# Fitting a nanobody to dihydrofolate reductase

A cleft lined with hydrophobic side chains and rimmed by charges and exposed backbone poses a double problem: a binder must cover the oily surface while compensating the polar groups from which it strips water. Here that site belongs to dihydrofolate reductase from Lactobacillaceae, and the binder is a nanobody. All structures and binding effects below, however reasonable, are computed rather than measured.

Target sequence: MLSYVWAEDEKGAIGYQGRLPWHLPADLAHFKAKTMGHPMLMGRKTFESLPGLLPGRQHVVLSTRKLDLPAGVLQLKSEEEVSAWLKEQAGEVCVIGGSSLFALLADQVDKLEVTRIKGIFSADTYMPNLDWAAFALVKSEAHRADGKNKYDYVFETYLRKK

Starting nanobody: QVQLQESGGGLVQAGGSLRLSCAASGRSISTFNMGWYRQAPGKERELVATIYWYGSTNYADSVRGRFTIARDNAKNTVYLQMNSLNPEDTAVYYCNALRRGRYEYPEENYWGQGTQVTVSS

Backbone model:
Amino acid sequence: MLSYVWAEDEKGAIGYQGRLPWHLPADLAHFKAKTMGHPMLMGRKTFESLPGLLPGRQHVVLSTRKLDLPAGVLQLKSEEEVSAWLKEQAGEVCVIGGSSLFALLADQVDKLEVTRIKGIFSADTYMPNLDWAAFALVKSEAHRADGKNKYDYVFETYLRKK
Amino acid sequence: QVQLQESGGGLVQAGGSLRLSCAASGRSISTFNMGWYRQAPGKERELVATIYWYGSTNYADSVRGRFTIARDNAKNTVYLQMNSLNPEDTAVYYCNALRRGRYEYPEENYWGQGTQVTVSS
Repeated sequence: MLSYVWAEDEKGAIGYQGRLPWHLPADLAHFKAKTMGHPMLMGRKTFESLPGLLPGRQHVVLSTRKLDLPAGVLQLKSEEEVSAWLKEQAGEVCVIGGSSLFALLADQVDKLEVTRIKGIFSADTYMPNLDWAAFALVKSEAHRADGKNKYDYVFETYLRKK
Repeated sequence: QVQLQESGGGLVQAGGSLRLSCAASGRSISTFNMGWYRQAPGKERELVATIYWYGSTNYADSVRGRFTIARDNAKNTVYLQMNSLNPEDTAVYYCNALRRGRYEYPEENYWGQGTQVTVSS
């Protein structure tokens, strides 16, 4: 099973200057819950933006560049290597970004775990246009802003239609 | 909370060497991008060197080949080896710890108090 896990604002913003455009602790906890125990597939810039290796999750980086990667981090160097590696995975694989990797695998993804953040933020990176008609919303969990979370947000799960 | 304490500054003759240390306390710095910055009188603080949490390094052009940044996560310490010093390297040197706010972690940014390096001709 191939899953996307991300958060976006009302305009599809996913990043600004190598970081999230917002501070939303509930989404950080949700991201951890959705990815824990699964391999995370990501691009080079996404890997470099991490706050360190995330415990309990294999890190898999797609890049054609030669990278000096920490022990235990797998580099895949081409789309062909990604395809071959995905076929060997028995469980769920989470794609966590960036926008180029989301676009690359859009026709293969089975599940979308998206956080919808209420607001429009300054951003330089956006989620690519997905074929939303190919997916059915199966779970929606709305939350209001509170003392720690300054914006309203919705956790949504979509599954690809058969 | 992370506290950063620089040491190893002082007066040195041109052509000499110094090794700065930045001891961190409170929490492990292993997930932080660590950096050295410097500020000369009347100038803006400028980046000197960075060592990323994943081990890669980056240097300002003015120090490339002369300065080396290294980290020892077991000692919770970052070093700046400064060789072939010249008077233009005179500044207060600051240690920085930055962890980008992304995914399950909030952004955190910490600064030391600085250590004076003076290079005489």

Numbering runs sequentially along each chain, with no antibody scheme. Residues belong to the nanobody unless marked as the target's. Each mutant is built on the running best and compared with it.

## T31W, W53M and R100Y

This mutant enlarges T31 in CDR1, removes an aromatic side chain from CDR2 and neutralizes R100 in CDR3. The starting nanobody has no reliable placement on the target, so the old contacts are unknown.

Predicted affinity is lower, and the start remains the running best. The mutant's placement is also uncertain, leaving no contacts to explain the result.

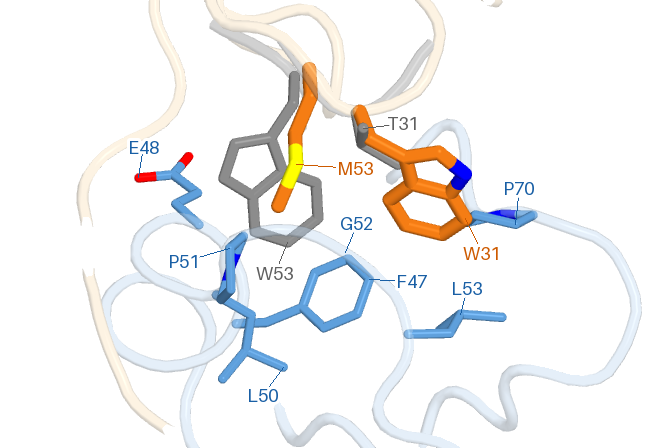
W53M and T31W, superposed near target F47, P51 and L53, with old side chains gray, new ones orange and target residues blue. Throughout, dashed lines are the polar contacts of just the one model drawn; only those that persist from model to model count as bonds in the text.

## S28T and R100K

S28 in CDR1 gains a methyl group, and R100 in CDR3 becomes another cation. Again, the old contacts are unknown.

The pair is predicted to stabilize the complex and is carried forward. The nanobody now docks convincingly, with K100 grazing target G18, R19, S49 and P51, and T28 making no consistent contact. Such light contacts do not explain the gain, and neither mutation can be credited alone.

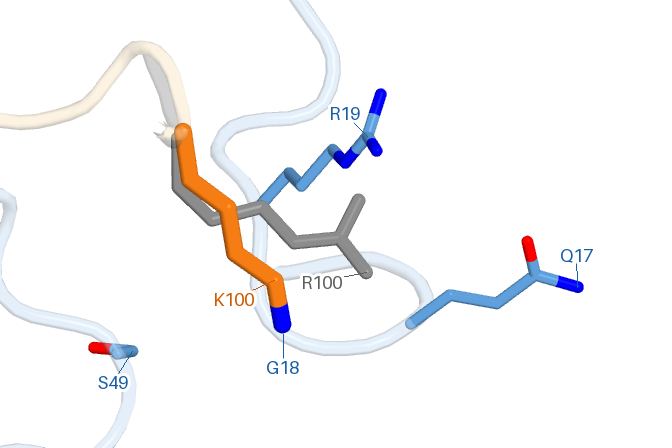
R100K beside target Q17, G18, R19 and S49.

## T31D and Y103K

Charges replace T31, which brushes target P51, and CDR3's Y103, which rests against target F31, L50, L54 and I96.

The combination is predicted to be very harmful, and no dependable binding mode remains. Burying lysine among hydrophobic side chains is a likely cost, although the aspartate may contribute.

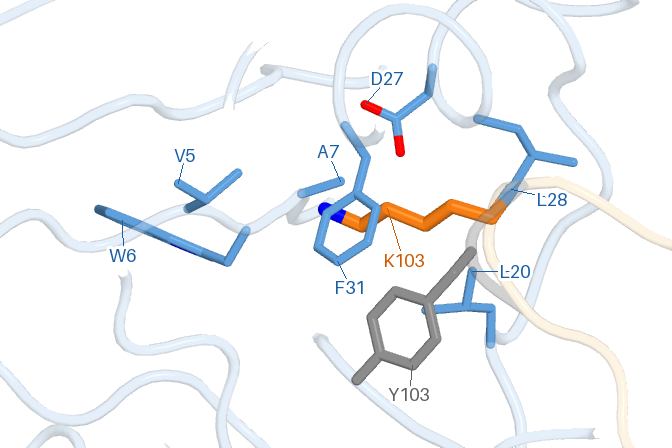
Y103K among target L20, D27, L28 and F31.

## T31S

This mutation removes one methyl group from T31, at the edge of target P51.

Predicted affinity is higher, and S31 joins the running best. Serine lightly touches target P51 and now G52 as well. The smaller side chain may sit more comfortably against this loop, though the contacts change too little to say.

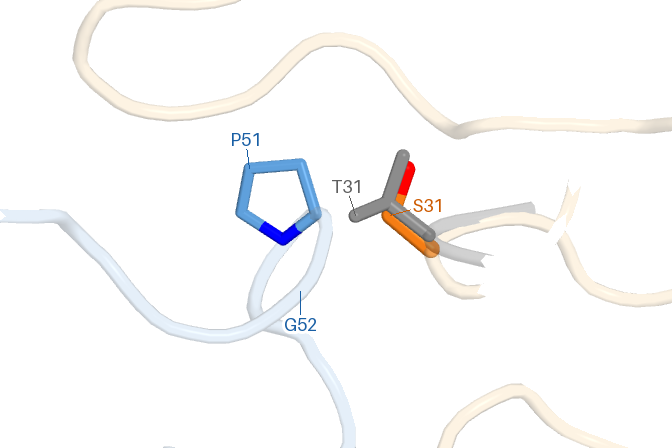
T31S next to target P51 and G52.

## S31R and Y103L

S31, beside target P51 and G52, becomes a long cation. Y103, lying against target F31, L50 and L54, becomes aliphatic.

Together they are predicted to destabilize the complex greatly, and its arrangement becomes uncertain. Leucine may fill the pocket less well than a ring, or arginine may crowd the target loop.

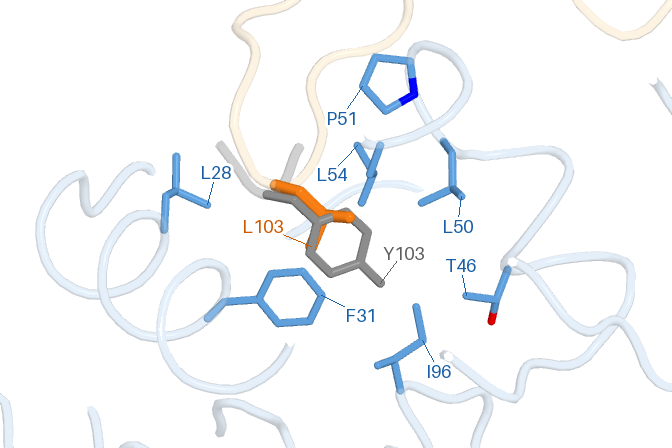
Y103L among target L28, F31, L50, L54 and I96.

## S56K, E104Y and P106G

S56 in CDR2 and P106 in CDR3 have no lasting target contacts. E104, also in CDR3, lies against target K32 and L54 and forms a salt bridge with target R57.

Predicted affinity is much higher, and all three mutations enter the running best. The nanobody shifts on the target. Y104 meets target P51, and the backbones of Y104 and G106 hydrogen-bond to target R19. R99 exchanges packing against target P51 for a hydrogen bond to its backbone. R102 gains a bond to the backbone of target I14, and its earlier bond to target S49 gives way to one between backbones.

Replacing proline with glycine may let CDR3 change shape, while losing the salt bridge may release it from its old position. K56 ends up near the like charge of target R44, hardly an obvious benefit. The individual contributions cannot be separated.

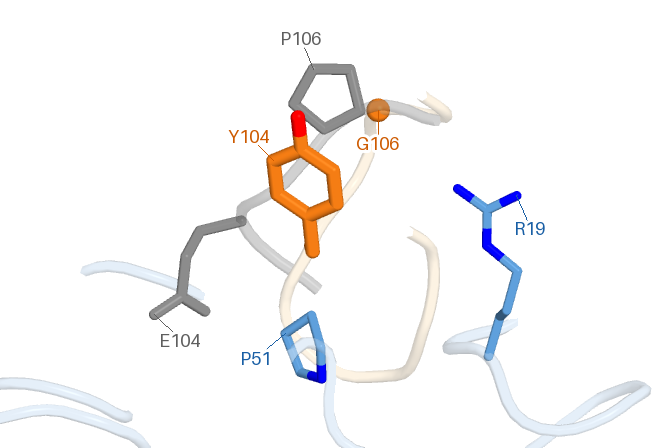
E104Y and P106G near target R19 and P51, with the old binder superposed on the new pose.

## S31T, R102L and Y104R

S31, beside target P51 and G52, reverts to threonine. Leucine replaces R102, which bonds to the backbone of target I14, G18 and S49 and leans on target L20. Arginine replaces Y104, the partner of target R19 and P51.

This set is predicted to be very harmful and yields no trustworthy placement. Leucine cannot make arginine's side-chain hydrogen bonds, and R104 may repel target R19. Either could matter.

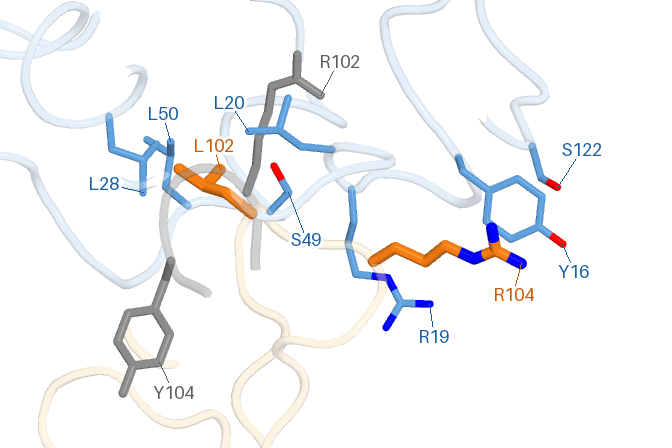
R102L and Y104R near target R19, L20, S49 and L50.

## R102I and Y104L

Aliphatic residues replace both R102, which reaches the backbone of target I14, and Y104, which covers target P51 and bonds to target R19.

Predicted affinity is far lower, although the complex remains well defined. I102 nestles against target R19, L20, S49 and L50 and keeps the backbone bond to S49, but the bonds to target I14 and G18 disappear. L104 still covers target P51, yet neither it nor Y105 bonds to target R19, which now has the positive K100 nearby. Hydrophobic contact apparently cannot repay the loss of this polar network.

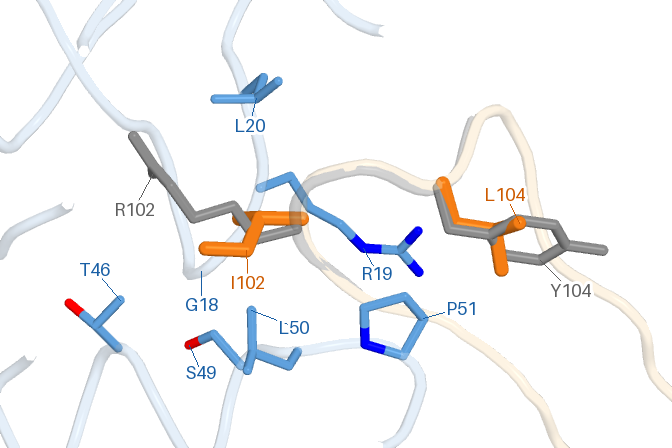
R102I and Y104L near target R19, L20, S49 and P51.

## F32Y

A hydroxyl is added to F32, a CDR1 residue with no persistent target contact.

The mutation is predicted to be harmless but brings no clear gain, so the running best keeps F32. Tyrosine does not engage the target either, which probably explains the indifference.

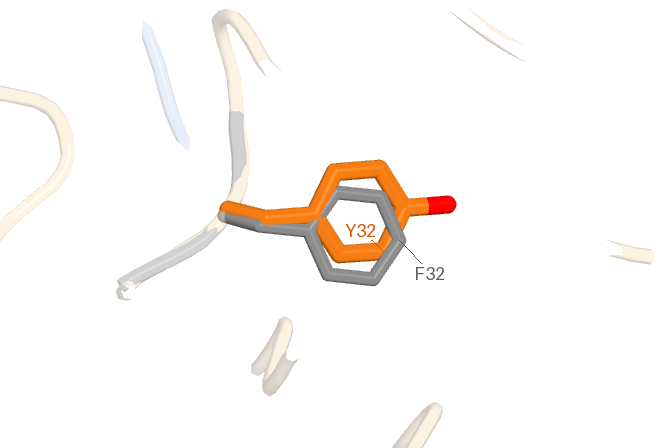
F32Y, with no target residue close enough to draw.

## S31T, R102L and Y105P

The mutations at S31, near target P51, and R102, bonded to target I14, recur with a proline at CDR3 position 105. Y105 lies across target L20, H23, L24, P25 and L28. It hydrogen-bonds to the backbone of target L24 and, through its own backbone, to target R19.

The mutant is predicted to destabilize the complex severely, and its contacts cannot be assigned. Proline removes a broad ring and constrains the backbone, plausibly compounding the loss of R102.

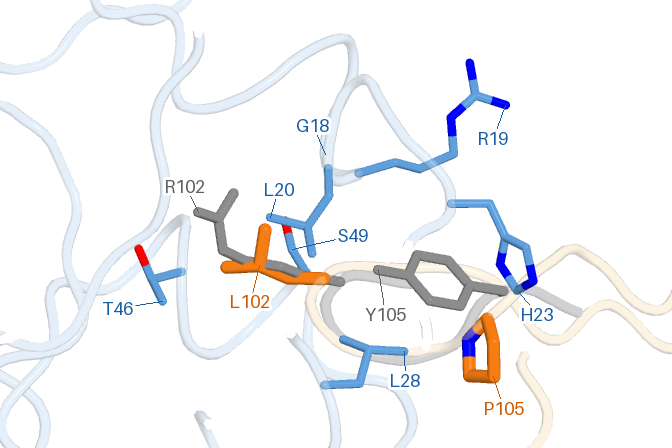
R102L and Y105P near target R19, L20, H23 and S49.

## S31T and R99I

S31, skimming target P51 and G52, regains its methyl group. Isoleucine replaces R99, the CDR3 residue bonded to the backbone of target P51.

Here predicted affinity is lower. T31 and I99 only graze target P51, and although W53 gains contact with that proline, E107 loses its salt bridge to target R19. The lost polar interactions probably matter, but threonine is already less favored than serine at 31, so R99I cannot take all the blame.

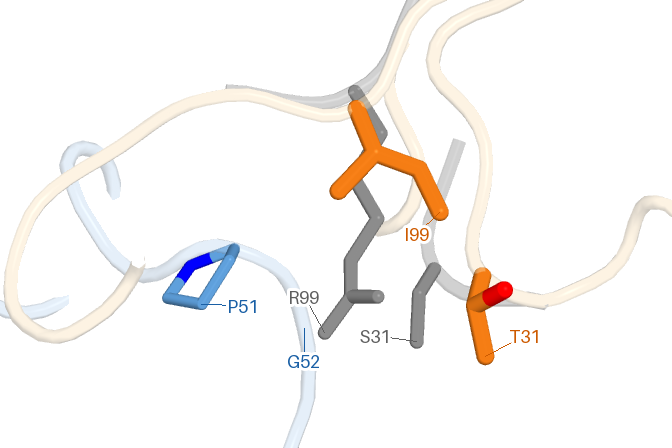
S31T and R99I beside target P51 and G52.

## R102T

R102 alone changes, to a short polar residue. The arginine lies along target L20 and S49 and bonds to the backbone of target I14, G18 and S49.

This single mutation is predicted to be very harmful, leaving no reliable docking. It isolates the importance of R102. Threonine, like leucine and isoleucine, lacks the long reach and guanidinium group that presumably suit the backbone of target I14.

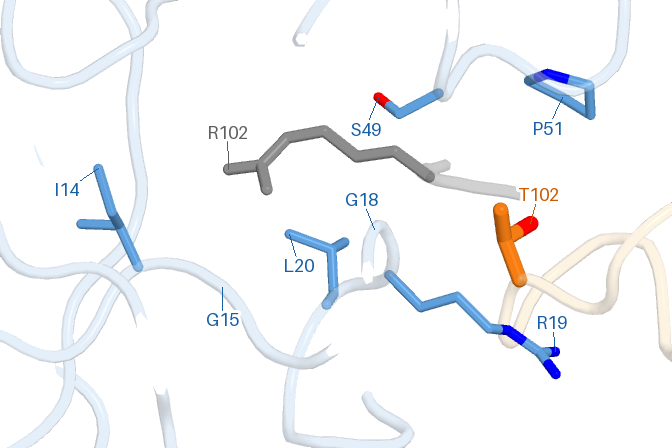
R102T superposed on the earlier pose, near target I14, G18, L20 and S49.

## S31E, W53Y and Y103F

S31, by target P51 and G52, becomes acidic. Tyrosine replaces CDR2's W53, which rests on target F47, L50, G52 and L53 and hydrogen-bonds to the L50 backbone. Y103, now among target L20, L28, F31 and L50, loses its hydroxyl.

Predicted affinity is much lower, with no clear binding mode. Tyrosine may not reproduce the indole's shape and hydrogen bond, but the other two mutations could also be responsible.

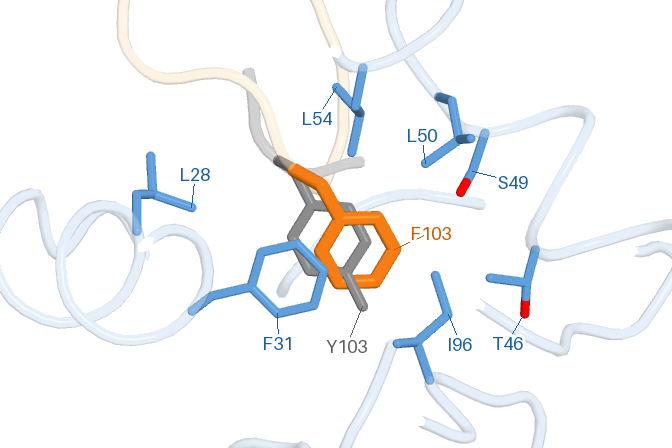
Y103F among target L28, F31, L50 and L54.

## W53T, Y54D and Y104F

CDR2 loses two aromatics: W53, against target F47 and L50, and Y54, against target F47, E48 and P70. Y104, on target P51, loses its hydroxyl.

A large destabilization is predicted, and the nanobody's position becomes uncertain. The small replacements probably uncover target F47, while D54 may repel target E48. The effect of Y104F alone remains unknown.

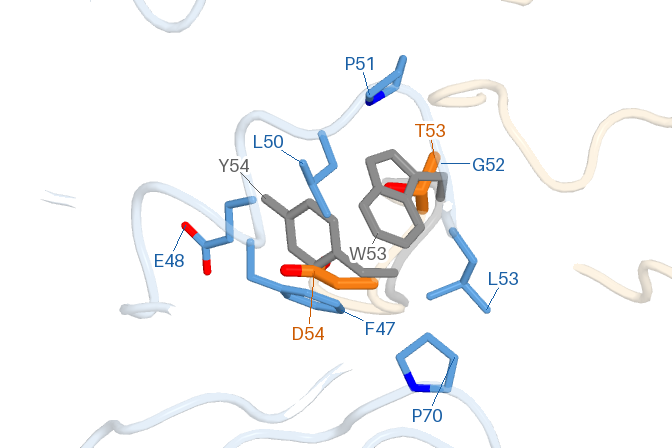
W53T and Y54D superposed on the earlier pose, near target F47, E48, L50 and P70.

## G101Q and Y105H

G101 in CDR3, in glancing contact with target G18, R19, S49 and P51, acquires a side chain. Y105, spread over the target patch around L24 and P25, takes a smaller, more polar ring.

The pair is predicted to be very harmful, and no credible interface emerges. Glutamine may crowd the loop or disfavor its turn, and histidine may fall short of the target L24 backbone.

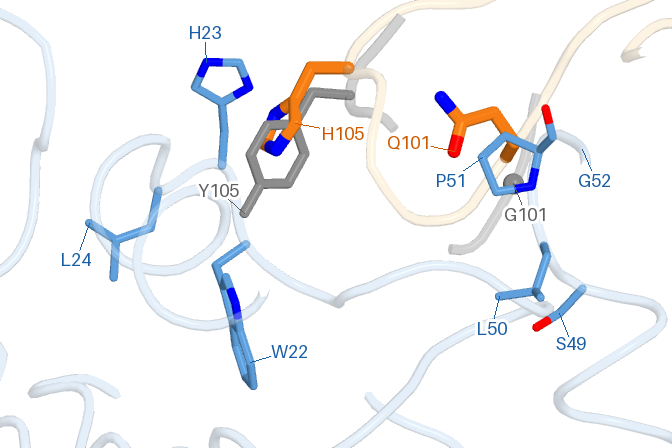
Y105H and G101Q superposed on the earlier pose, near target H23, L24, S49 and P51.

## Y105F and G106Q

Y105, hydrogen-bonded to the target L24 backbone, keeps its ring but loses its hydroxyl. G106, whose backbone bonds to target R19, becomes glutamine.

Predicted affinity is far lower, and the new contacts are uncertain. Phenylalanine cannot make a side-chain hydrogen bond, and glutamine may resist a backbone shape open to glycine. Either loss could account for the result.

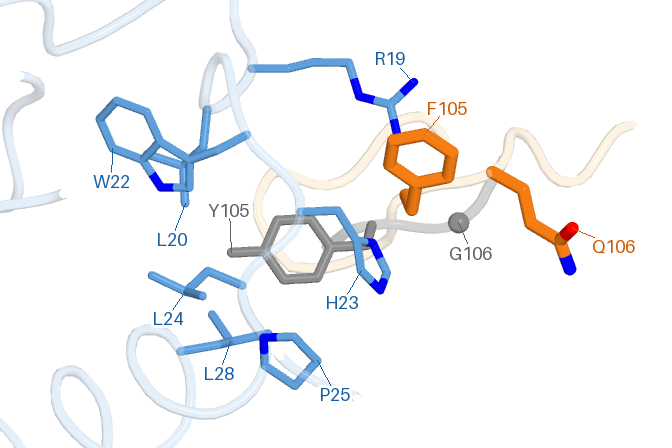
Y105F and G106Q near target R19, H23, L24 and P25.

## What this target wants from a binder

The best design carries S28T, T31S, S56K, R100K, E104Y and P106G. Its predicted affinity is far higher than that of the start, and its interface is modelled with confidence.

Final nanobody: QVQLQESGGGLVQAGGSLRLSCAASGRTISSFNMGWYRQAPGKERELVATIYWYGKTNYADSVRGRFTIARDNAKNTVYLQMNSLNPEDTAVYYCNALRKGRYYYGEENYWGQGTQVTVSS

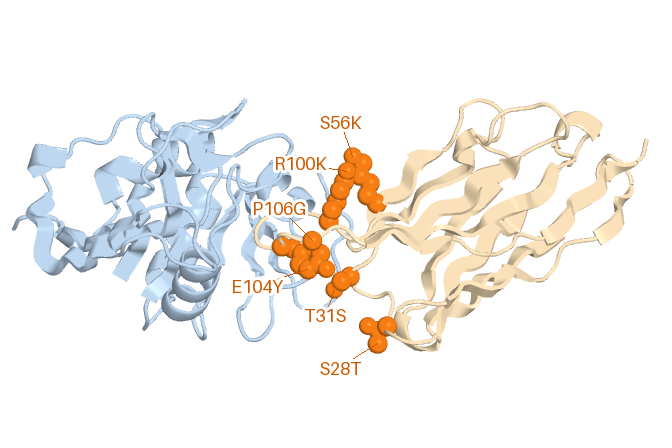
The final complex, with the target pale blue, the binder pale orange and side chains that differ from the start as orange spheres.

The predictions favor a CDR3 that combines aromatic packing with hydrogen bonds to the target's backbone. The clearest case is arginine at 102, reaching target I14. Y103 fills the hydrophobic pocket around target L28 and F31, Y105 both covers and bonds to target L24, and R99 bonds to target P51. Target R19 is held by the backbones of Y104, Y105 and G106 and by a salt bridge from E107.

In CDR2, the favored design covers target F47 with the large aromatics W53 and Y54. In CDR1, serine is preferred to threonine at 31, while position 32 accepts either phenylalanine or tyrosine.

The predictions argue against short or aliphatic residues at 102. Less certainly, because these mutations come in groups, they discourage shrinking or charging the interface aromatics, adding bulk or charge at 31, and replacing the glycines at 101 and 106.